The target is a DUF5659 domain-containing protein from Bacillaceae.

Target sequence: MSVNNIKNQLKTLCYYNNCEITHTFSKDGHPFLKVCCLKNTKTLQVTFVACQTIEYYEDVTKAASIIEKLINE

Starting antibody Fv: VH: QVQLVQSGAEVKKPGASVKVSCKAFGYTFTDSGIHWVRQAPGQGLEWVGWILIRYGYTNYAQKFQGRVTMTRDTSISTAYMELSRLRSDDTAVYYCARPDEVDIGDMIWGQGTMVTVSS VL: DIQMTQSPSSVSASVGDRVTIACRASESIDDALNWYQQRPGKAPQLLIYAESNLQSGVPSRFSGSGSGTDFTLTINSLQPEDFATYYCQQNLRGKFTFGGGTKLEIK

A model of the two together, with the target as the first chain:
């Protein structure tokens, strides 16, 4: 999955952030991380499914780069 | 029914190592990570680390870095935590726990394994 | 690692009371804060995740608030079954850290 495709998906999350939309990114065919945009913010919350730890990002471009690296490495 | 079953109690001398096992039932073992948490008698909870079963990746609390090793054997759906160079303040109940992959924050805990370190 | 300071270490209260437990992180953790209840002889149970979200099946008398470094668990109208030890736990950036715990004793 490309950085541009991820970036567009993340922009969609923050556009609809009052709808509590969560997107799941897979690694090697398995759920790996879940992303939502916090209500009334531009803050992306990234949850690692298997360990249940959290990261926060304010910048969609930076988040997309990091997610691309994690799911493709 | 999802369940984690741990090995029995251990008594060790200072300087020894202990290896606690945690056998998983009722789910696809590789789909979840396993956390290890300990609780000394009359004390609070202390996170030791986790292992991601599918990949074998680990992360440890700084306090245990260099003394703890977490492994798994997917053929028998079992995770392990080994703690070396034991000292008396390692005396605790050691729990394994898995997070709920569907709902963030829910955990399923093993029954605990008492490890006693005494001279 | 991020340190979690929890206060008070113990509290005695009566059934029906409102109890407030505080937790402070050594650095900002945004909303990456969970609250657990541990009854004597039992495994811990999640009450609240991501700062203020009630776990399924948890009574509405429990609530979480705060953000950044300062967090609060509130129990309204304390019940006899709420006798337990309560822990905050951060889950930011790949690690967990528990607070020291607050033992709640019901008079």
């Amino acid at each position: 999955m490309s950085v541009n495709n991820i970036k567009n998906q993340l922009k969609t999350l923050c556009y609809y952030n009052n709808c509590e939309i969560t997107h799941t990114f897979s690694k090697d065919g398995h759920p790996f991380l879940k992303v939502c945009c916090l209500k009334n913010t531009k803050t992306l919350q990234v949850t690692f499914v298997a360990c249940q730890t959290i990261e926060y990002y304010e910048d969609v471009t930076k988040a997309a780069s990091i997610i691309e690296k994690l799911i493709n490495e | 029914q999802v369940q984690l079953v741990q090995s029995g109690a251990e008594v060790k001398k200072p300087g020894a190592s202990v290896k606690v096992s945690c056998k998983a039932f009722g789910y696809t073992f590789t789909d979840s990570g396993i956390h290890w948490v300990r609780q000394a008698p009359g004390q609070g909870l202390e996170w030791v680390g986790w292992i991601l079963i599918r990949y074998g990746y680990t992360n440890y609390a700084q306090k245990f870095q260099g003394r703890v090793t977490m492994t798994r054997d997917t053929s028998i759906s079992t995770a392990y935590m080994e703690l070396s160079r034991l000292r008396s303040d390692d005396t605790a109940v050691y729990y394994c726990a898995r997070p709920d992959e569907v709902d963030i924050g829910d955990m399923i805990w093993g029954q605990g394994t008492m490890v006693t370190v005494s001279s | 690692d991020i340190q979690m300071t929890q206060s008070p270490s113990s509290v005695s209260a009566s059934v029906g009371d409102r109890v407030t437990i505080a937790c402070r992180a050594s650095e900002s953790i945004d909303d990456a804060l969970n609250w657990y209840q541990q009854r004597p002889g039992k495994a811990p149970q999640l009450l609240i995740y991501a700062e203020s979200n009630l776990q399924s099946g948890v009574p509405s008398r429990f609530s979480g608030s705060g953000s950044g470094t300062d967090f609060t668990l509130t129990i309204n109208s304390l019940q006899p079954e709420d006798f337990a030890t309560y822990y905050c736990q951060q889950n930011l950036r790949g690690k967990f850290t528990f607070g020291g715990g607050t033992k709640l004793e019901i008079k």

The site centres on the target's loop residues Ala50 and Cys51 and its strand from Gln52 to Tyr56, with another patch around His30. Binder residues carry HC (heavy chain) or LC (light chain); unprefixed residues are the target's. Numbering is sequential along each chain. All structures are modelled, and every verdict on binding is a prediction drawn from them rather than a measurement. Each mutant is made from and compared with the template, the best design so far.

HC Ser32 grazes Ala50, and the HC Gly105 backbone hydrogen-bonds to Gln52. Are HC S32N and HC G105A expected to favour binding or disfavour it?

Prediction: Disfavour it. The mutant has no reliable modelled placement, so contacts cannot explain the loss.

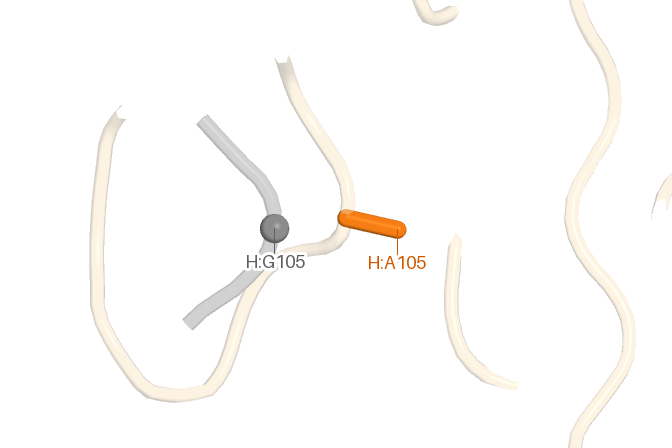
HC G105A is shown with the old residue gray and the new orange; target residues, blue in other close-ups, are too distant to draw. Throughout, dashed lines are the polar contacts of just the one model drawn; the discussion ignores those that don't recur across predictions.

HC Arg54 packs against and hydrogen-bonds to His30, the HC Glu101 backbone bonds to Lys34, and HC Ile104 rests on Gln52. Would HC R54Q, HC E101Y and HC I104L help or hurt the interaction?

Prediction: Hurt. The docking is uncertain, though a weakened His30 contact is one possible cause.

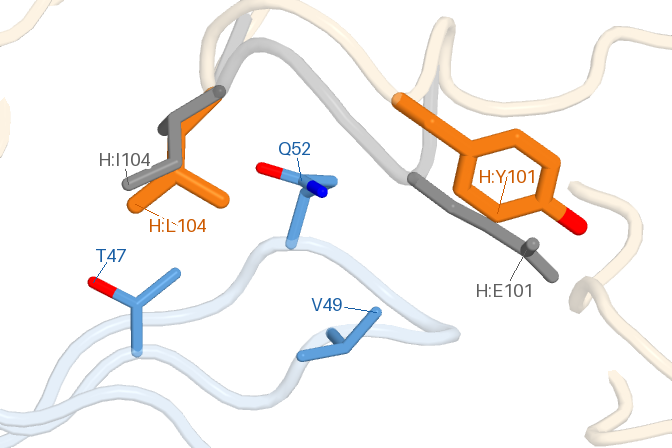
HC E101Y and HC I104L are overlaid on the template's pose near Thr47, Val49 and Gln52.

HC Tyr57 brushes Lys27, and LC Phe96 lies against Thr53. In your opinion, do HC Y57F and LC F96E push predicted affinity up or down?

Prediction: Sharply down. No dependable pose emerges, but burying a charge in place of an aromatic ring is probably costly.

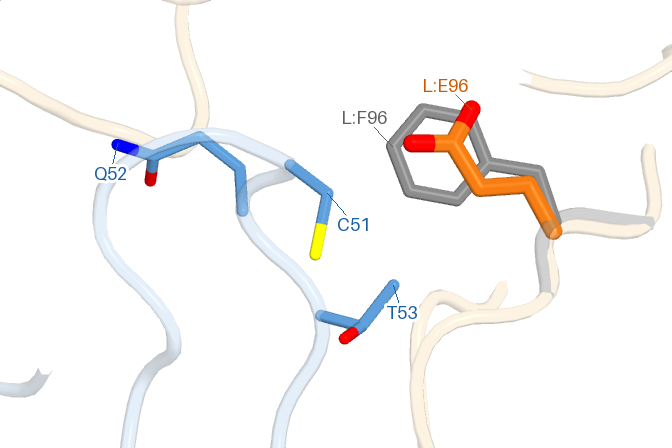
LC F96E is overlaid on the template's pose beside Cys51, Gln52 and Thr53.

HC Leu52 touches Ala50 and Cys51. LC Ala32 and LC Arg93 pack against Ile54 and Glu55 respectively, their backbones bonding to Tyr56 and Ile54. How does predicted affinity change with HC L52Y, LC A32S and LC R93F?

Prediction: It falls steeply. With three contact positions altered and no trustworthy structure, the cause stays open.

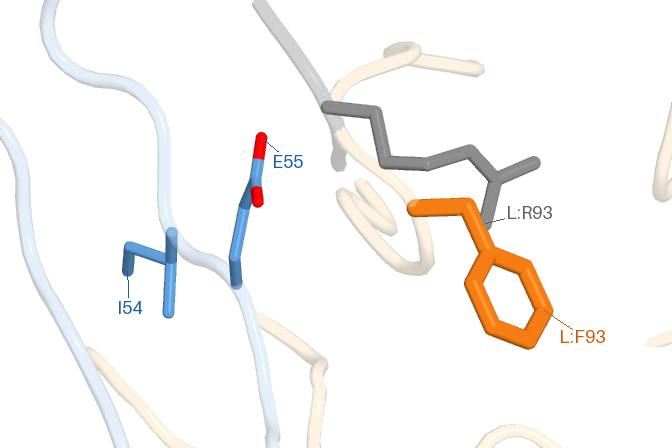
LC R93F appears with Ile54 and Glu55.

LC Ala32 meets Ile54 and Tyr56, while LC Phe96 meets Thr53. Do LC A32V and LC F96Y sacrifice predicted binding strength?

Prediction: No, it is about preserved, and the template stays. LC Val32 packs against Ile54 and Tyr56, and LC Tyr96 keeps Thr53. Added packing may offset a lost backbone bond from LC Asp31 to Tyr56.

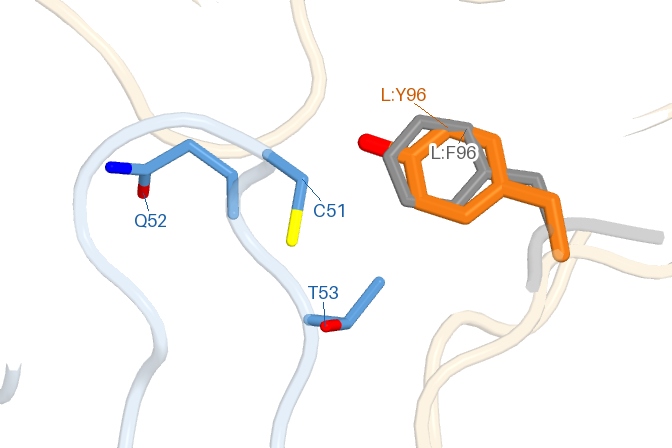
LC F96Y appears with Cys51, Gln52 and Thr53.

HC Gly33 pairs backbone to backbone with Ala50, the HC Glu101 backbone bonds to Lys34, and LC Leu92 touches Tyr56. Are HC G33L, HC E101G and LC L92V expected to favour binding or disfavour it?

Prediction: Strongly disfavour it. The placement is unresolved; a bulky side chain at HC 33 may block the backbone's approach to Ala50.

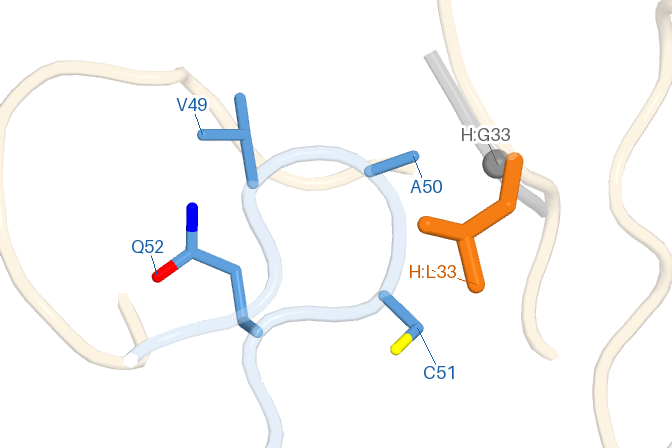
HC G33L is overlaid on the template's pose beside Val49 through Gln52.

LC Asp30 leans on Tyr56, to which the LC Asp31 backbone hydrogen-bonds. Would LC D30Y and LC D31N help or hurt the interaction?

Prediction: Help greatly, and this mutant becomes the template. LC Tyr30 packs against Thr43 and Tyr56 and hydrogen-bonds to Glu58, while LC Asn31 keeps the backbone bond. Both the ring's reach and the removal of two negative charges near Glu58 may contribute.

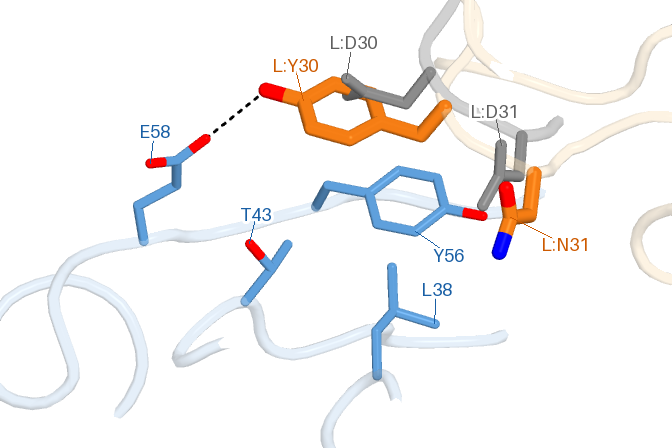
LC D30Y and LC D31N appear with Leu38, Thr43, Tyr56 and Glu58.

HC Gly33 bonds to the Ala50 backbone, and HC Asp100 skims Gln52. Do you think HC G33M and HC D100Q push predicted affinity up or down?

Prediction: Far down. Again a large residue at HC 33 accompanies an unsettled pose, suggesting little room there.

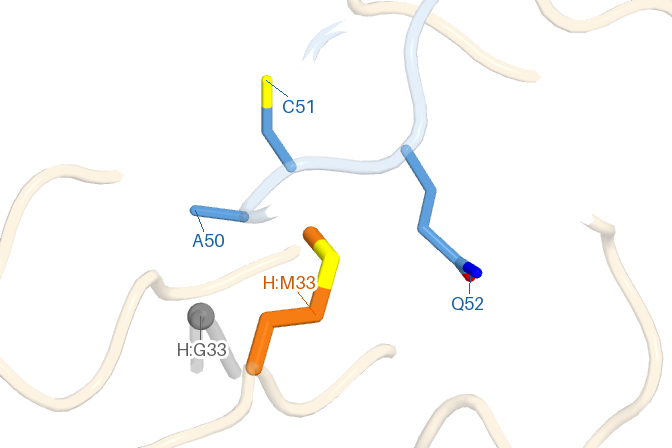
HC G33M appears with Ala50, Cys51 and Gln52.

HC Pro99 sits against Cys51 and Gln52, and HC Asp103 scarcely reaches Gln52. What happens to predicted affinity with HC P99Y and HC D103G?

Prediction: It holds steady, and neither swap is kept. HC Tyr99 retains only Gln52, and HC Gly103 makes no lasting contact. New backbone bonds from LC Asn91 and LC Gly94 to Thr53 may compensate.

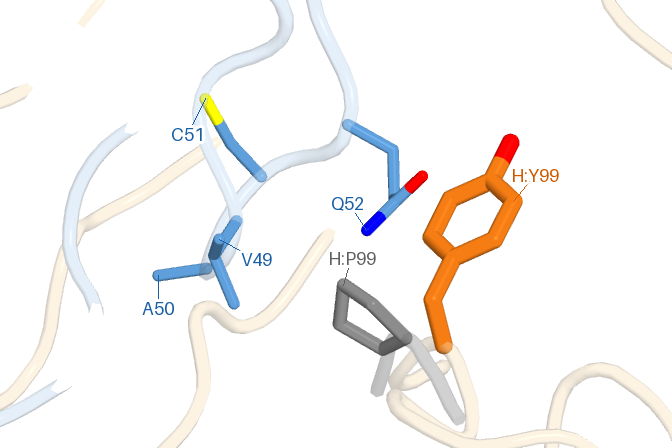
HC P99Y appears with Val49 through Gln52.

HC His35 hydrogen-bonds to the Cys51 backbone, and the HC Gly105 backbone to Gln52. Do HC H35L and HC G105H sacrifice predicted binding strength?

Prediction: Yes, a great deal. Both new residues hardly touch the target, although HC Ile104 gains a backbone bond to Gln52. Leucine's side chain cannot replace histidine's hydrogen bond, a likely part of the cost.

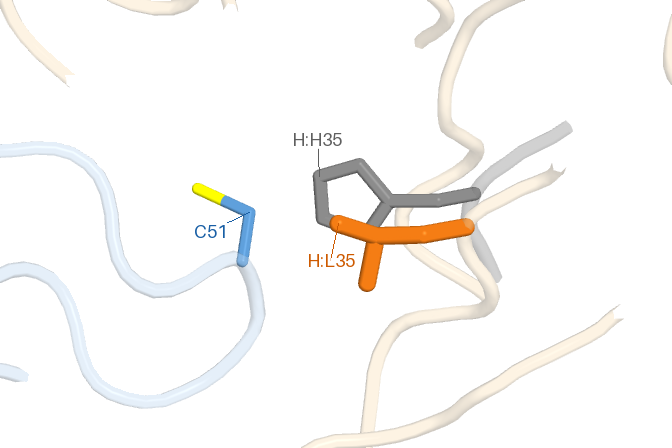
HC H35L appears with Cys51.

HC Asp100 grazes Gln52, the HC Gly105 backbone bonds to it, and LC Lys95 brushes Thr53. Are HC D100N, HC G105Y and LC K95Y expected to favour binding or disfavour it?

Prediction: Neither, it seems, so the template stands. HC Tyr105 keeps the backbone bond, and its neighbours add others to Gln52; the other two swaps make little contact. HC 105 apparently need not be glycine.

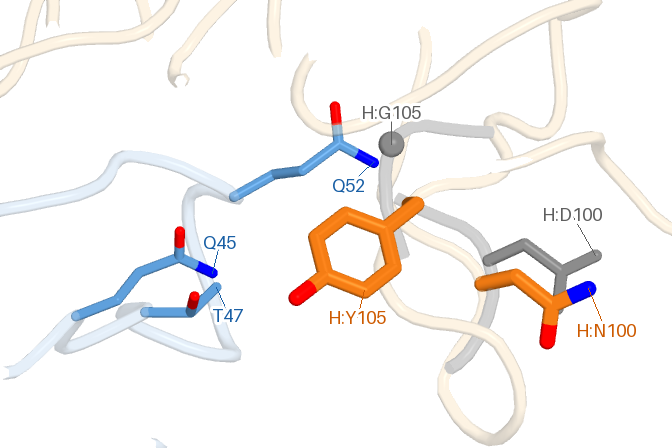
HC G105Y and HC D100N appear with Gln45, Thr47 and Gln52.

HC Pro99 touches Cys51 and Gln52, while LC Arg93 pairs with the Ile54 backbone and lies against Glu55. Would HC P99H and LC R93D help or hurt the interaction?

Prediction: Hurt badly. HC His99 retains only Gln52, and LC Asp93 keeps the backbone bond but puts a negative charge beside Glu55. Since tyrosine at HC 99 also loses Cys51 yet is tolerated, repulsion seems the likelier cause.

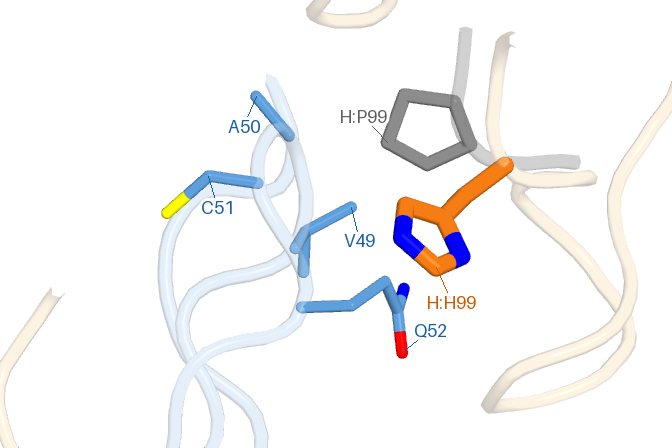
HC P99H appears with Val49 through Gln52.

HC Leu52 rests on Ala50 and Cys51, and the LC Asn31 backbone bonds to Tyr56. Would you say HC L52D and LC N31W push predicted affinity up or down?

Prediction: Up, and both swaps enter the template. LC Trp31 packs against Leu38 and Tyr56, and HC His35 gains packing on Cys51. These gains may outweigh the faint contact left at HC Asp52.

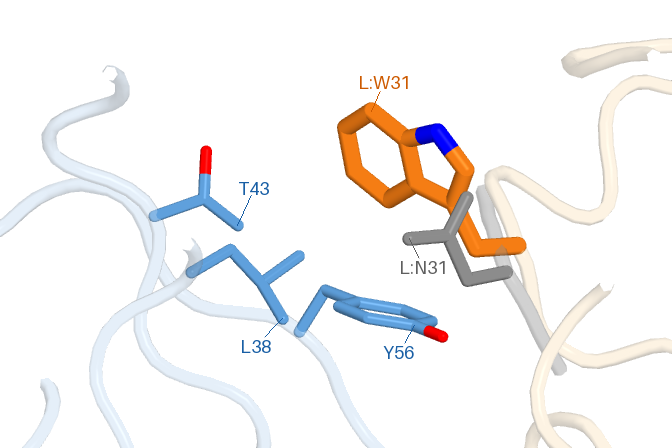
LC N31W appears with Leu38, Thr43 and Tyr56.

HC Asp52 only skims Ala50 and Cys51, and LC Leu92 meets Tyr56. How does predicted affinity respond to HC D52L and LC L92M?

Prediction: It holds steady, leaving the template unchanged. HC Leu52 recovers its packing and LC Met92 keeps Tyr56, but HC Tyr55 loses a hydrogen bond to Asp28. Packing at HC 52 seems to offer little net benefit.

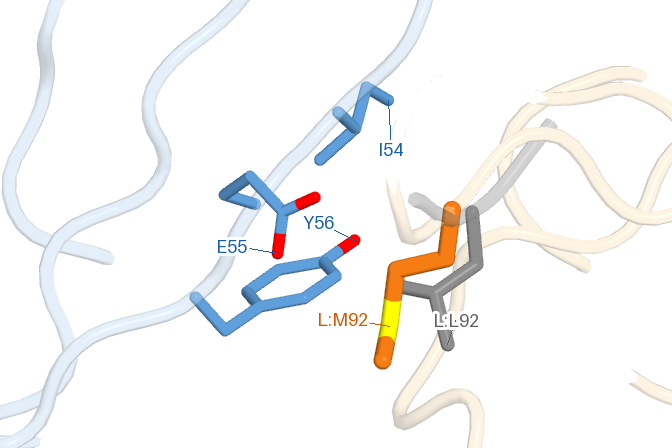
LC L92M appears with Ile54, Glu55 and Tyr56.

HC Ser32 brushes Ala50, LC Leu92 touches Tyr56, and LC Phe96 rests on Thr53. Do HC S32G, LC L92V and LC F96L sacrifice predicted binding strength?

Prediction: No, it is roughly preserved, though none is carried forward. LC Val92 still reaches Tyr56, while HC Gly32 and LC Leu96 make marginal contact. New contacts from HC Tyr57 to Lys27 and Phe32 may balance the lost packing.

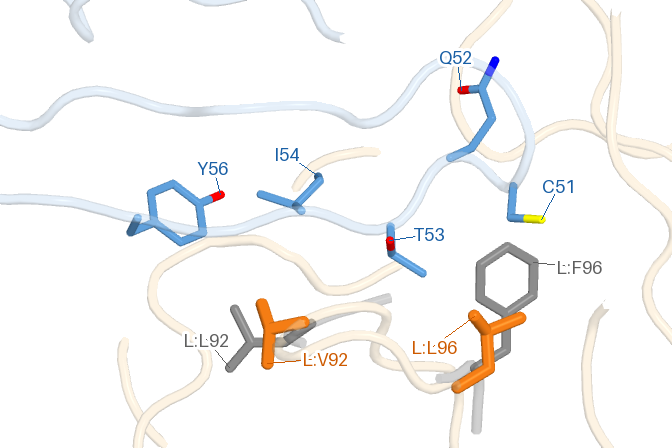
LC L92V and LC F96L appear with Cys51 through Ile54, and Tyr56.

HC Tyr57 now grazes Glu73, LC Trp31 covers Leu38 and Tyr56, and LC Leu92 meets Tyr56. Are HC Y57K, LC W31N and LC L92I expected to favour binding or disfavour it?

Prediction: Favour it, making this the template. HC Lys57 has no steady contact, LC Asn31 hydrogen-bonds to Tyr56, and LC Ile92 packs against both Ile54 and Tyr56. LC Tyr30 regains Thr43 and Glu58, perhaps because its smaller neighbour leaves room, but no swap can be credited alone.

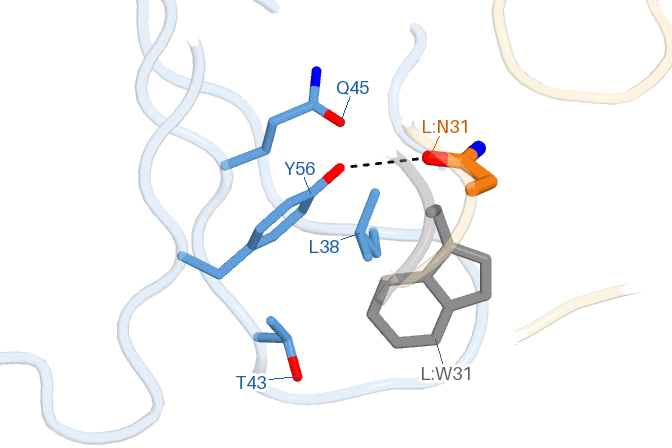
LC W31N appears with Leu38, Thr43, Gln45 and Tyr56.

HC His35 packs against and hydrogen-bonds to Cys51, as HC Arg54 does with His30. Would HC H35I and HC R54Q help or hurt the interaction?

Prediction: Hurt. HC Ile35 keeps only the packing, and HC Gln54 hardly reaches His30. Losing both hydrogen bonds plausibly explains the drop.

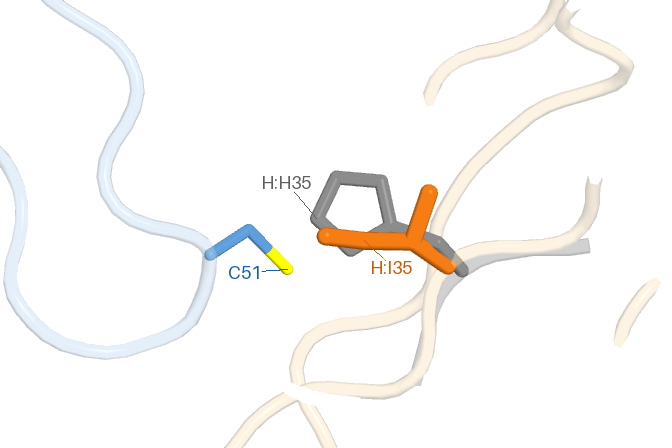
HC H35I appears with Cys51.

HC Arg54 bonds to and leans on His30, while LC Tyr30 touches Thr43 and Tyr56 and bonds to Glu58. In your view, do HC R54Y and LC Y30S push predicted affinity up or down?

Prediction: Down. HC Tyr54 still packs against His30 and LC Ser30 against Tyr56, but both hydrogen bonds and the Thr43 contact disappear, which is the probable cost.

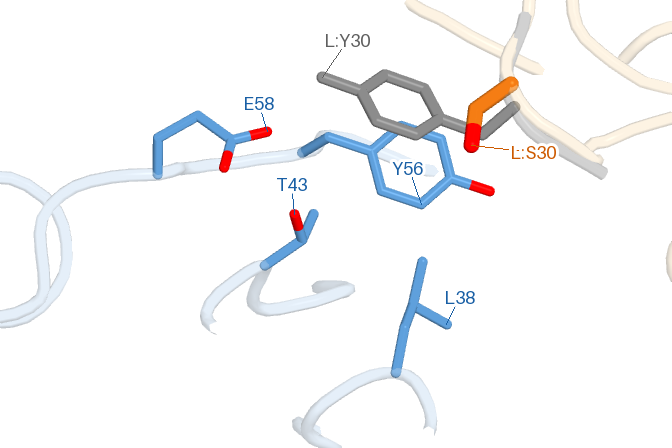
LC Y30S appears with Leu38, Thr43, Tyr56 and Glu58.

The best design overall carries HC L52D, HC Y57K, LC D30Y, LC D31N and LC L92I. Its interface is confidently modelled, and it is predicted to bind far better than the start.

Final sequence: VH: QVQLVQSGAEVKKPGASVKVSCKAFGYTFTDSGIHWVRQAPGQGLEWVGWIDIRYGKTNYAQKFQGRVTMTRDTSISTAYMELSRLRSDDTAVYYCARPDEVDIGDMIWGQGTMVTVSS VL: DIQMTQSPSSVSASVGDRVTIACRASESIYNALNWYQQRPGKAPQLLIYAESNLQSGVPSRFSGSGSGTDFTLTINSLQPEDFATYYCQQNIRGKFTFGGGTKLEIK

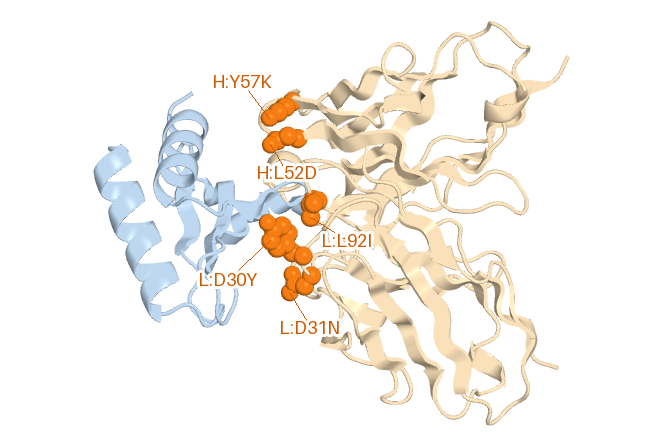
The final complex shows the target in pale blue and the binder in pale orange, with side chains that differ from the start as orange spheres.

Because every mutant combines swaps, the preferences at single positions are inferences. Along the target's strand, the predictions favour backbone pairing of LC Asn91 and LC Arg93 with Ile54, a tyrosine at LC 30 reaching Thr43, Tyr56 and Glu58, and a hydrophobic residue such as isoleucine at LC 92. LC 31 can engage Tyr56 as asparagine or tryptophan, and LC 96 accepts an aromatic ring or leucine.

On the heavy chain, they favour glycine at HC 33 beside Ala50, a hydrogen-bonding histidine at HC 35 for Cys51, and arginine at HC 54 for His30. HC Trp50 and HC Tyr55 supply aromatic packing but are never varied, while HC 52, 99 and 105 each tolerate quite different residues. The predictions disfavour bulk at HC 33, aliphatic replacements at HC 35, and negative charge at LC 93 or LC 96.